# Antibody edits at a helical surface of an HdeA/HdeB family protein

The binder covered a mostly helical surface of an HdeA/HdeB family protein from unclassified Hyphomicrobiales, where hydrophobic side chains lay among several lysines. The binder was an antibody Fv, the paired heavy and light variable domains. All structures, and every verdict on whether an edit helped, harmed or preserved binding, were computed rather than measured.

Target sequence: MNKVYVAAALALGLFAAGPASAQVVDMSTIKCEDFLKSSADDIGALLMWISGYYANEDDETTVDFGKMKENGIKIANYCKDNPTIGLLNATEKALGRDN

Starting design: VH: QVQLQESGPGLVKPSETLSLTCTVSGGSVNTAAYGWGWIRQPPGKGLEWIGSIYFAGFTDYNPSLKSRVTISVDTSKNQFSLKMNSMTAADTAVYYCARLDYIDPGPDHPITDTYFDYWGQGTLVTVSS VL: QSALTQPPSVSGAPGQRVAISCTGSSANIGADYPVHWYQQLPRTAPKLLIYGNNKRPSGVPDRFSGSQSGTSASLVITGLQPEDEADYFCQSYDSSLDALVFGTGTKVTVL

Numbering is sequential along each chain. Binder residues are labelled heavy or light, and all others belong to the target.

At the start, the three heavy-chain binding loops formed the interface. CDR-H1 met L36 and K80, CDR-H2 covered a hydrophobic patch including I43, L47 and I73, and CDR-H3 lay against I73 and K74. Salt bridges joined heavy D60 to K69 and heavy D101 to K80.

## 1. Heavy positions 56, 102 and 109

The first candidate combined A to F at position 56, Y to L at position 102 and H to Q at position 109, and ranked lower than the starting design. Heavy A56 had grazed A40, I43 and G44, heavy Y102 had rested on I73, and the heavy H109 backbone had hydrogen-bonded to K74. The new complex could not be modelled reliably, and no single edit could be blamed.

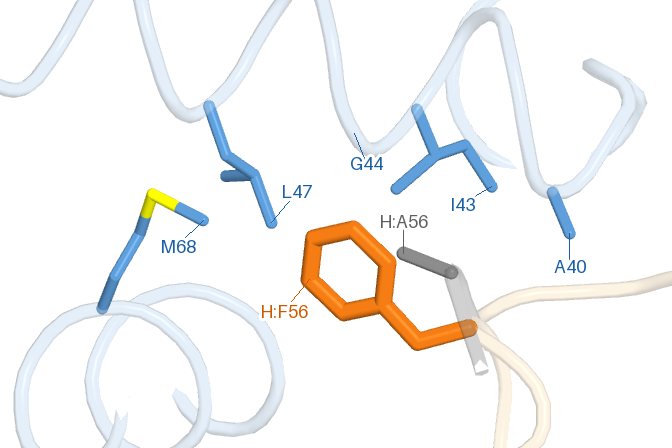
A to F at heavy position 56 near A40, I43 and G44, with the old side chain gray, the new one orange and target residues blue. These views use one predicted model apiece and draw its polar contacts as dashes; the text goes by what most predictions agree on, which may be fewer bonds.

## 2. Heavy position 60

D to W at position 60, in CDR-H2, gave a far poorer predicted binder. Heavy D60 had paired with K69, a charge interaction that bulky, neutral tryptophan cannot supply. This probably contributed, although the candidate's placement was uncertain.

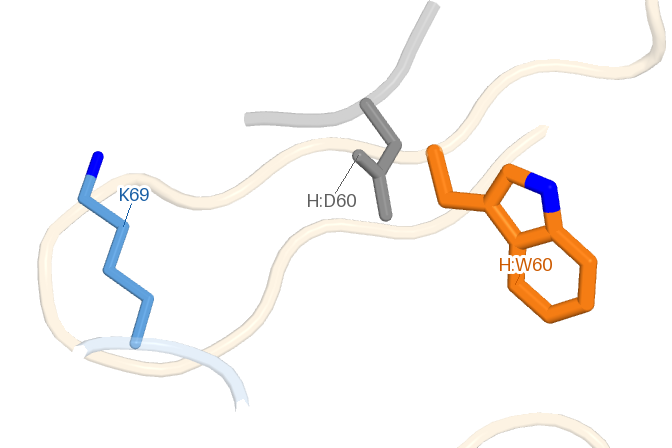
D to W at heavy position 60, with K69.

## 3. Heavy position 111

I to V at position 111, in CDR-H3, left the ranking about level. The smaller valine retained isoleucine's contacts with I73 and K74, and added packing and a backbone hydrogen bond with E70. These brought no clear advantage, and the edit was not kept.

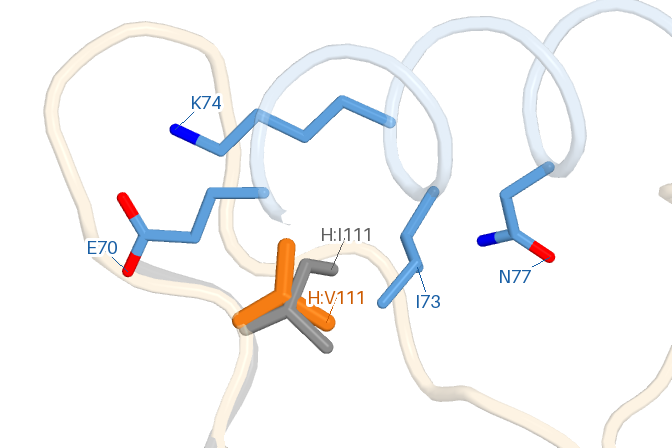
I to V at heavy position 111, with E70, I73 and K74.

## 4. Heavy positions 60, 104 and 106

With D to E at position 60, D to G at position 104 and G to S at position 106, the candidate was predicted to bind more weakly. In CDR-H3, heavy D104 and heavy G106 had only brushed N77 and K74, respectively. The longer glutamate may have fitted the K69 salt bridge poorly, or moving a glycine may have reshaped the loop, but no dependable structure distinguished these possibilities.

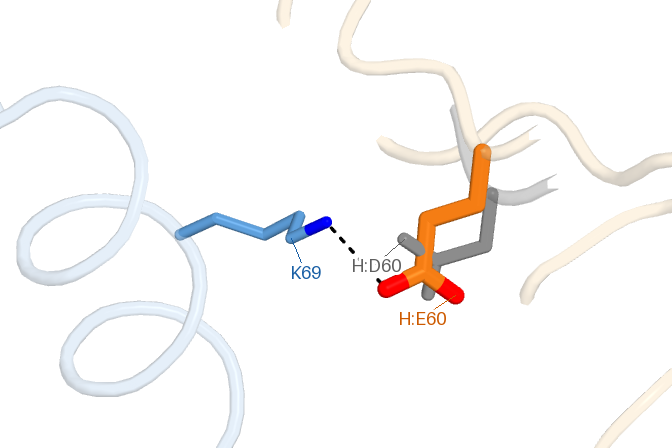
D to E at heavy position 60, with K69.

## 5. Heavy positions 34, 61 and 107

Y to A at position 34, Y to G at position 61 and P to V at position 107 produced a large predicted loss. Heavy Y34 had skimmed K80, heavy Y61 had lacked stable target contact, and heavy P107 had touched L95 and G96 while its backbone bonded to K74. The new arrangement was unresolved, but removing two aromatic rings and a rigid proline may have loosened the loops.

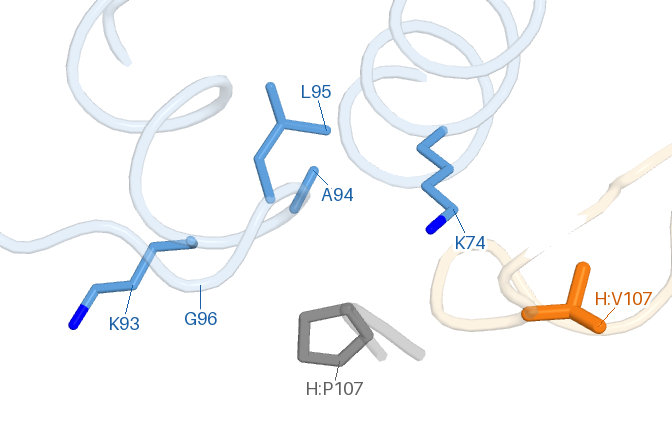
P to V at heavy position 107, laid onto the earlier design's pose, with K74, L95 and G96.

## 6. Heavy position 56

Predicted binding was essentially unchanged by A to L at position 56. Leucine settled against A40 and G44, while heavy N30 gained contact with A40 and heavy Y34 with K80. However, CDR-H1 lost a hydrogen bond and packing with L36, and heavy Y54 left I73. The changes apparently cancelled, and alanine stayed.

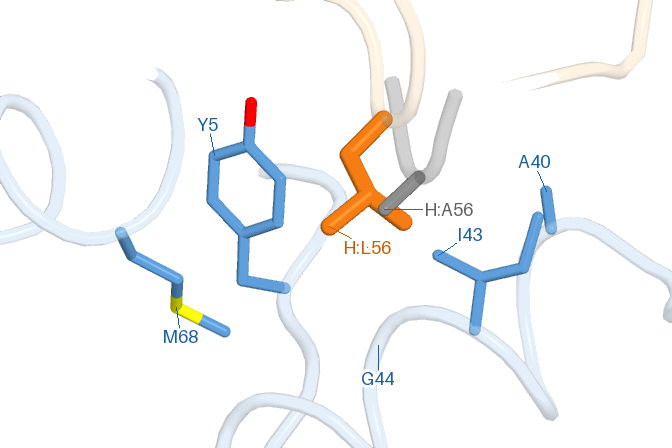
A to L at heavy position 56, with A40, I43 and G44.

## 7. Heavy position 61

The candidate with Y to F at position 61 ranked alongside the starting design and was not adopted. Neither ring engaged the target consistently, although heavy Y34 gained packing against K80. The hydroxyl at this CDR-H2 position appeared dispensable.

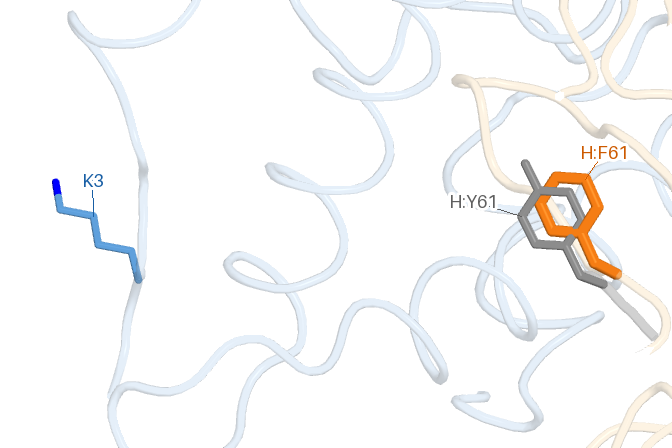
Y to F at heavy position 61, with K3.

## 8. Heavy positions 33, 54 and 61

Together, A to D at position 33, Y to Q at position 54 and Y to P at position 61 ranked far lower. Heavy A33 had held K80 through packing and a backbone hydrogen bond, and heavy Y54 had leaned on I73. Lost aromatic packing or proline's backbone constraint could have mattered, but no trustworthy model of the complex emerged.

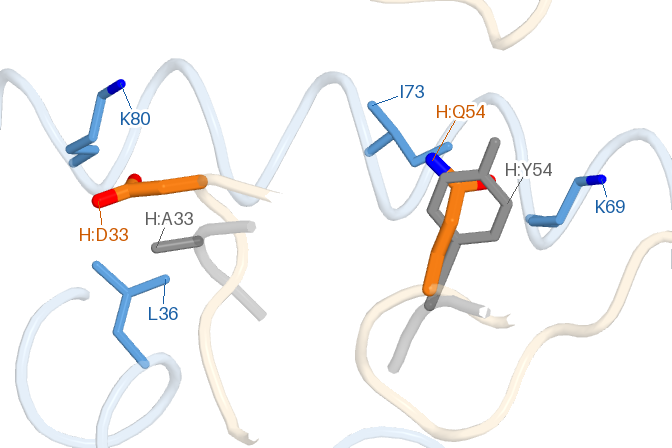
A to D at heavy position 33 and Y to Q at heavy position 54, with L36, K69, I73 and K80.

## 9. Heavy position 109

Alone, H to Q at position 109 made no appreciable predicted difference and was set aside. The hydrogen bond to K74 came from the backbone and survived the exchange. This suggested that the first candidate's loss involved its other edits.

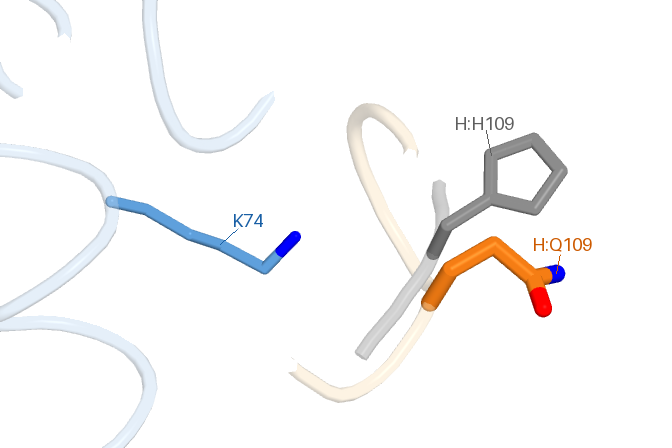
H to Q at heavy position 109, with K74.

## 10. Heavy position 111

I to H at position 111 yielded a better predicted binder, which became the best design so far. Isoleucine had lain against I73 and K74, whereas the more polar histidine met E70, and neighbouring heavy T112 took up contact with I73. The benefit may have come from this local rearrangement more than from histidine's own contact.

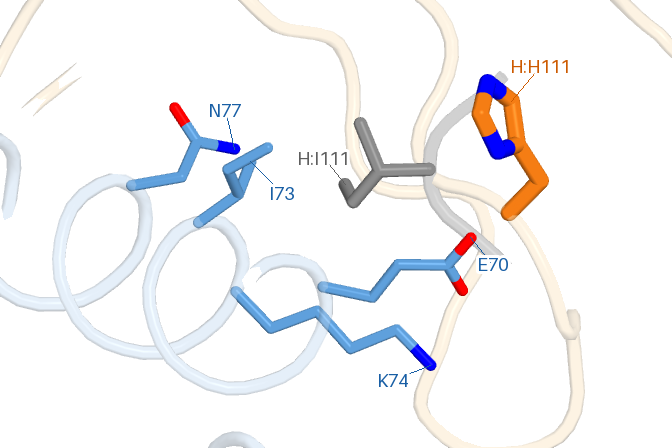
I to H at heavy position 111, with E70, I73 and K74.

## 11. Heavy positions 55, 112 and 113

F to L at position 55, T to V at position 112 and D to Q at position 113 brought a predicted gain, and all were carried forward. In CDR-H2, heavy L55 kept G72 and I73 but no longer reached I43 or L47. Heavy V112, with a methyl replacing threonine's hydroxyl, kept I73 and added K74 packing and a backbone hydrogen bond to E70. Heavy position 113 remained without lasting contact.

Elsewhere, heavy Y54 hydrogen-bonded to K69, heavy A56 met A40, and heavy F58 lost F65. Valine plausibly suited the nonpolar I73 and the hydrocarbon stem of K74, but no edit's contribution was isolated.

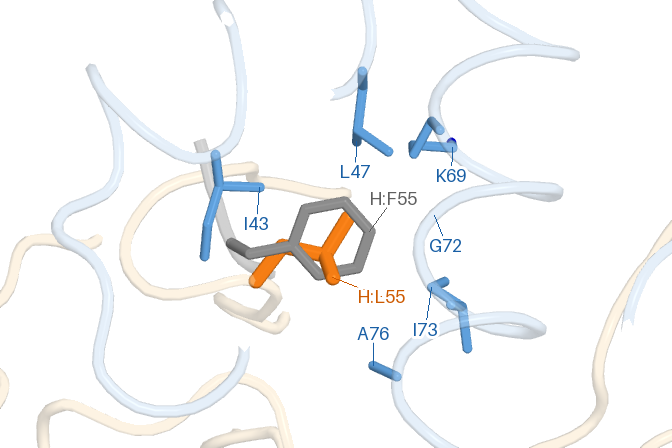
F to L at heavy position 55, with I43, L47, G72 and I73.

## 12. Heavy position 100

After L to I at position 100, the candidate was predicted to bind more tightly and became the best design so far. Neither side chain at this CDR-H3 position made persistent target contact. However, heavy L55 now reached I43 and L47, heavy A56 shifted from A40 to I43, and heavy Y54 lost its hydrogen bond to K69. Branching nearer the backbone may have indirectly improved how CDR-H2 sat on the hydrophobic patch.

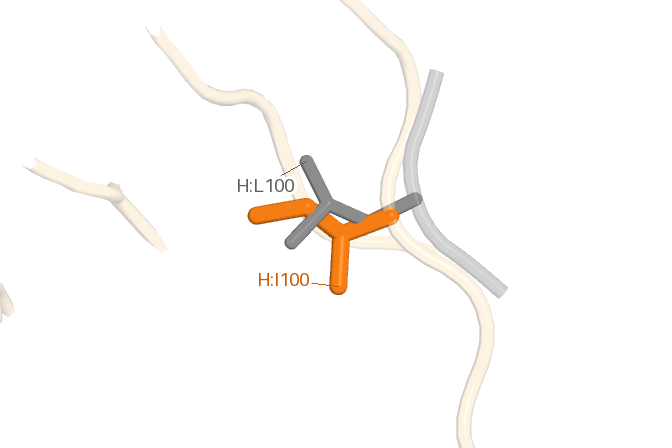
L to I at heavy position 100, with no target residue close enough to be drawn.

## 13. Heavy positions 30 and 33, light position 31

N to S at heavy position 30, A to Y at heavy position 33 and A to D at light position 31 roughly tied with the best design so far and were not kept. Serine lost asparagine's hydrogen bond to the K37 backbone. Tyrosine spread across L36, A76 and K80 but lacked alanine's backbone bond to K80, and the light position had no steady contact either way.

Also lost were the heavy A32 backbone bond to L36, heavy Y34 packing against K80 and the heavy D101 salt bridge. The added aromatic packing may have offset these losses.

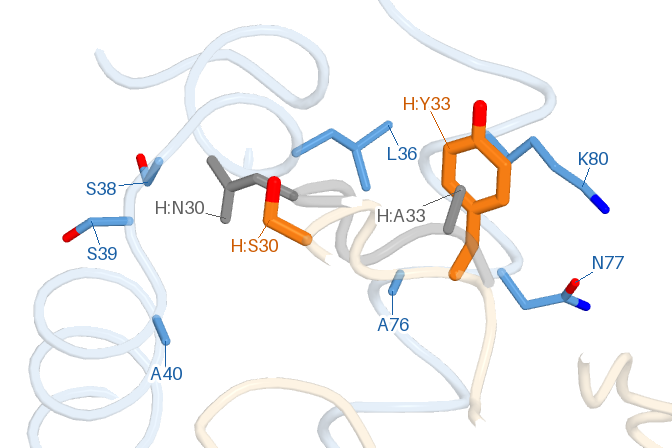
A to Y at heavy position 33 and N to S at heavy position 30, with L36, S39, A76 and K80.

## 14. Heavy position 30

N to Q at position 30, in CDR-H1, was neutral in the predictions. The longer amide preserved the bond to the K37 backbone and reached S38 and S39, while heavy H111 gained a hydrogen bond to E70. The extra contacts did not translate into a higher rank, so asparagine remained.

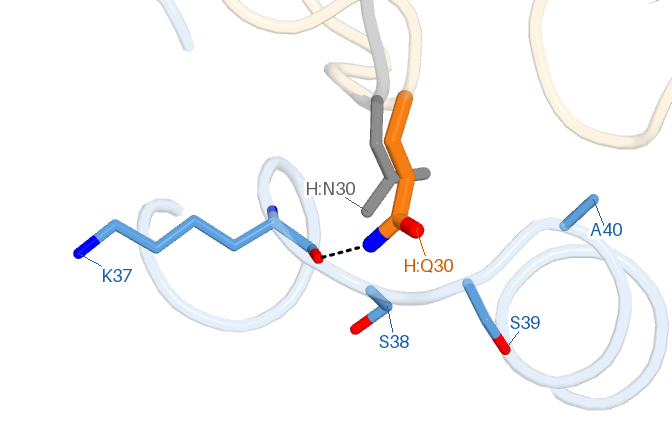
N to Q at heavy position 30, with K37, S38 and S39.

## 15. Heavy position 104

D to Y at position 104 caused a large predicted loss. Tyrosine kept aspartate's contact with K74, touched A94 and hydrogen-bonded to its backbone, and heavy H111 bonded to E70. Meanwhile, heavy H109 lost its backbone bond to K74 and heavy Y54 left K69. Removing a negative charge beside K74, or disturbing the loop with a large ring, may have outweighed the additions.

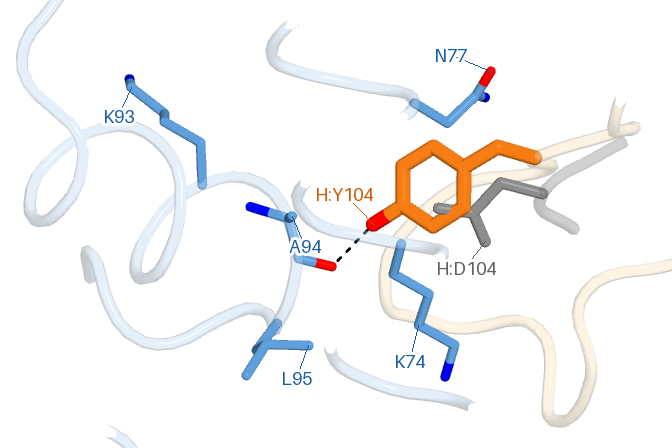
D to Y at heavy position 104, with K74, N77 and A94.

## 16. Heavy position 111

H to I at position 111 restored the original residue and ranked about the same. Both side chains now only grazed E70. Histidine was retained, but its earlier advantage seemed to depend on surroundings that had since changed.

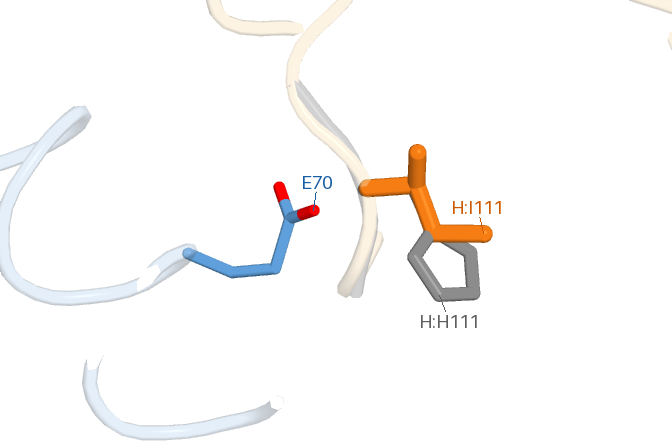
H to I at heavy position 111, with E70.

## 17. Heavy position 102

Y to F at position 102, in CDR-H3, made a much poorer predicted binder. Both rings lay against I73 and N77, so the direct contacts did not explain the result. Heavy L55 lost L47 and heavy A56 moved from I43 to A40, hinting that the hydroxyl helped position the wider interface.

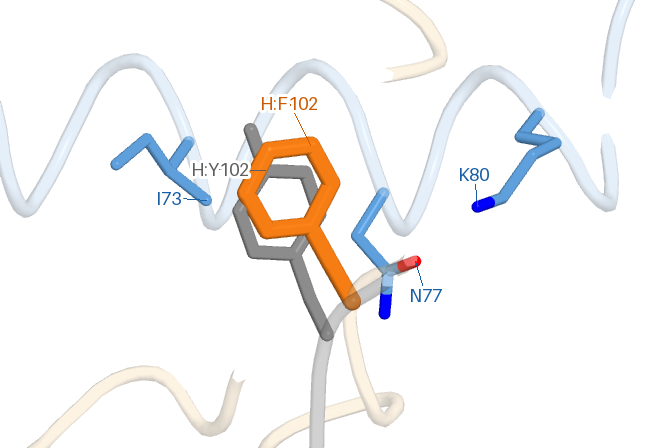
Y to F at heavy position 102, with I73, N77 and K80.

## The final design and what the target favored

Candidate 12 was the best overall and ranked far higher than the start, with a confidently modelled interface. Its edits, all heavy, were F to L at position 55, L to I at position 100, I to H at position 111, T to V at position 112 and D to Q at position 113.

Final design: VH: QVQLQESGPGLVKPSETLSLTCTVSGGSVNTAAYGWGWIRQPPGKGLEWIGSIYLAGFTDYNPSLKSRVTISVDTSKNQFSLKMNSMTAADTAVYYCARIDYIDPGPDHPHVQTYFDYWGQGTLVTVSS VL: QSALTQPPSVSGAPGQRVAISCTGSSANIGADYPVHWYQQLPRTAPKLLIYGNNKRPSGVPDRFSGSQSGTSASLVITGLQPEDEADYFCQSYDSSLDALVFGTGTKVTVL

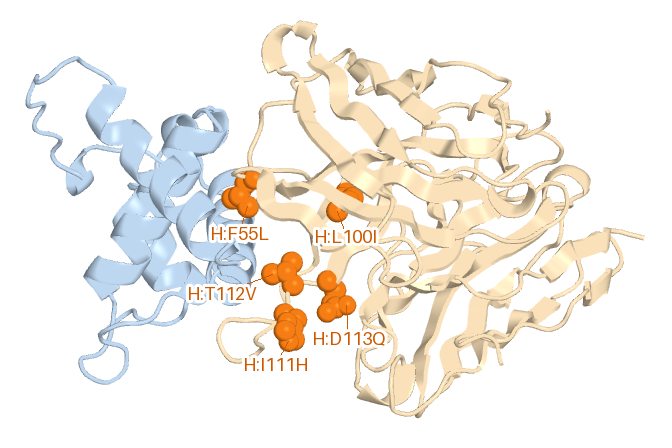
The whole final complex, with the target pale blue, the binder pale orange and side chains that differ from the start as orange spheres.

The predictions favored hydrophobic coverage of I43, L47 and I73, supplied by heavy L55 and heavy V112 alongside the rings of heavy Y54 and heavy Y102, with heavy F58 against F65 and M68. Isoleucine at heavy position 100 appeared to help indirectly. They also favored acidic side chains by the lysines: heavy D60 at K69, heavy D101 at K80 and heavy D104 beside K74. Backbone hydrogen bonds from heavy positions 32, 33, 106, 109 and 112 suggested that loop shape mattered too.

Heavy positions 30, 56, 61, 109 and 111 tolerated the single edits tried. The predictions argued against placing large aromatics at heavy positions 60 and 104, removing the heavy Y102 hydroxyl, or assuming that added contacts alone would improve a design.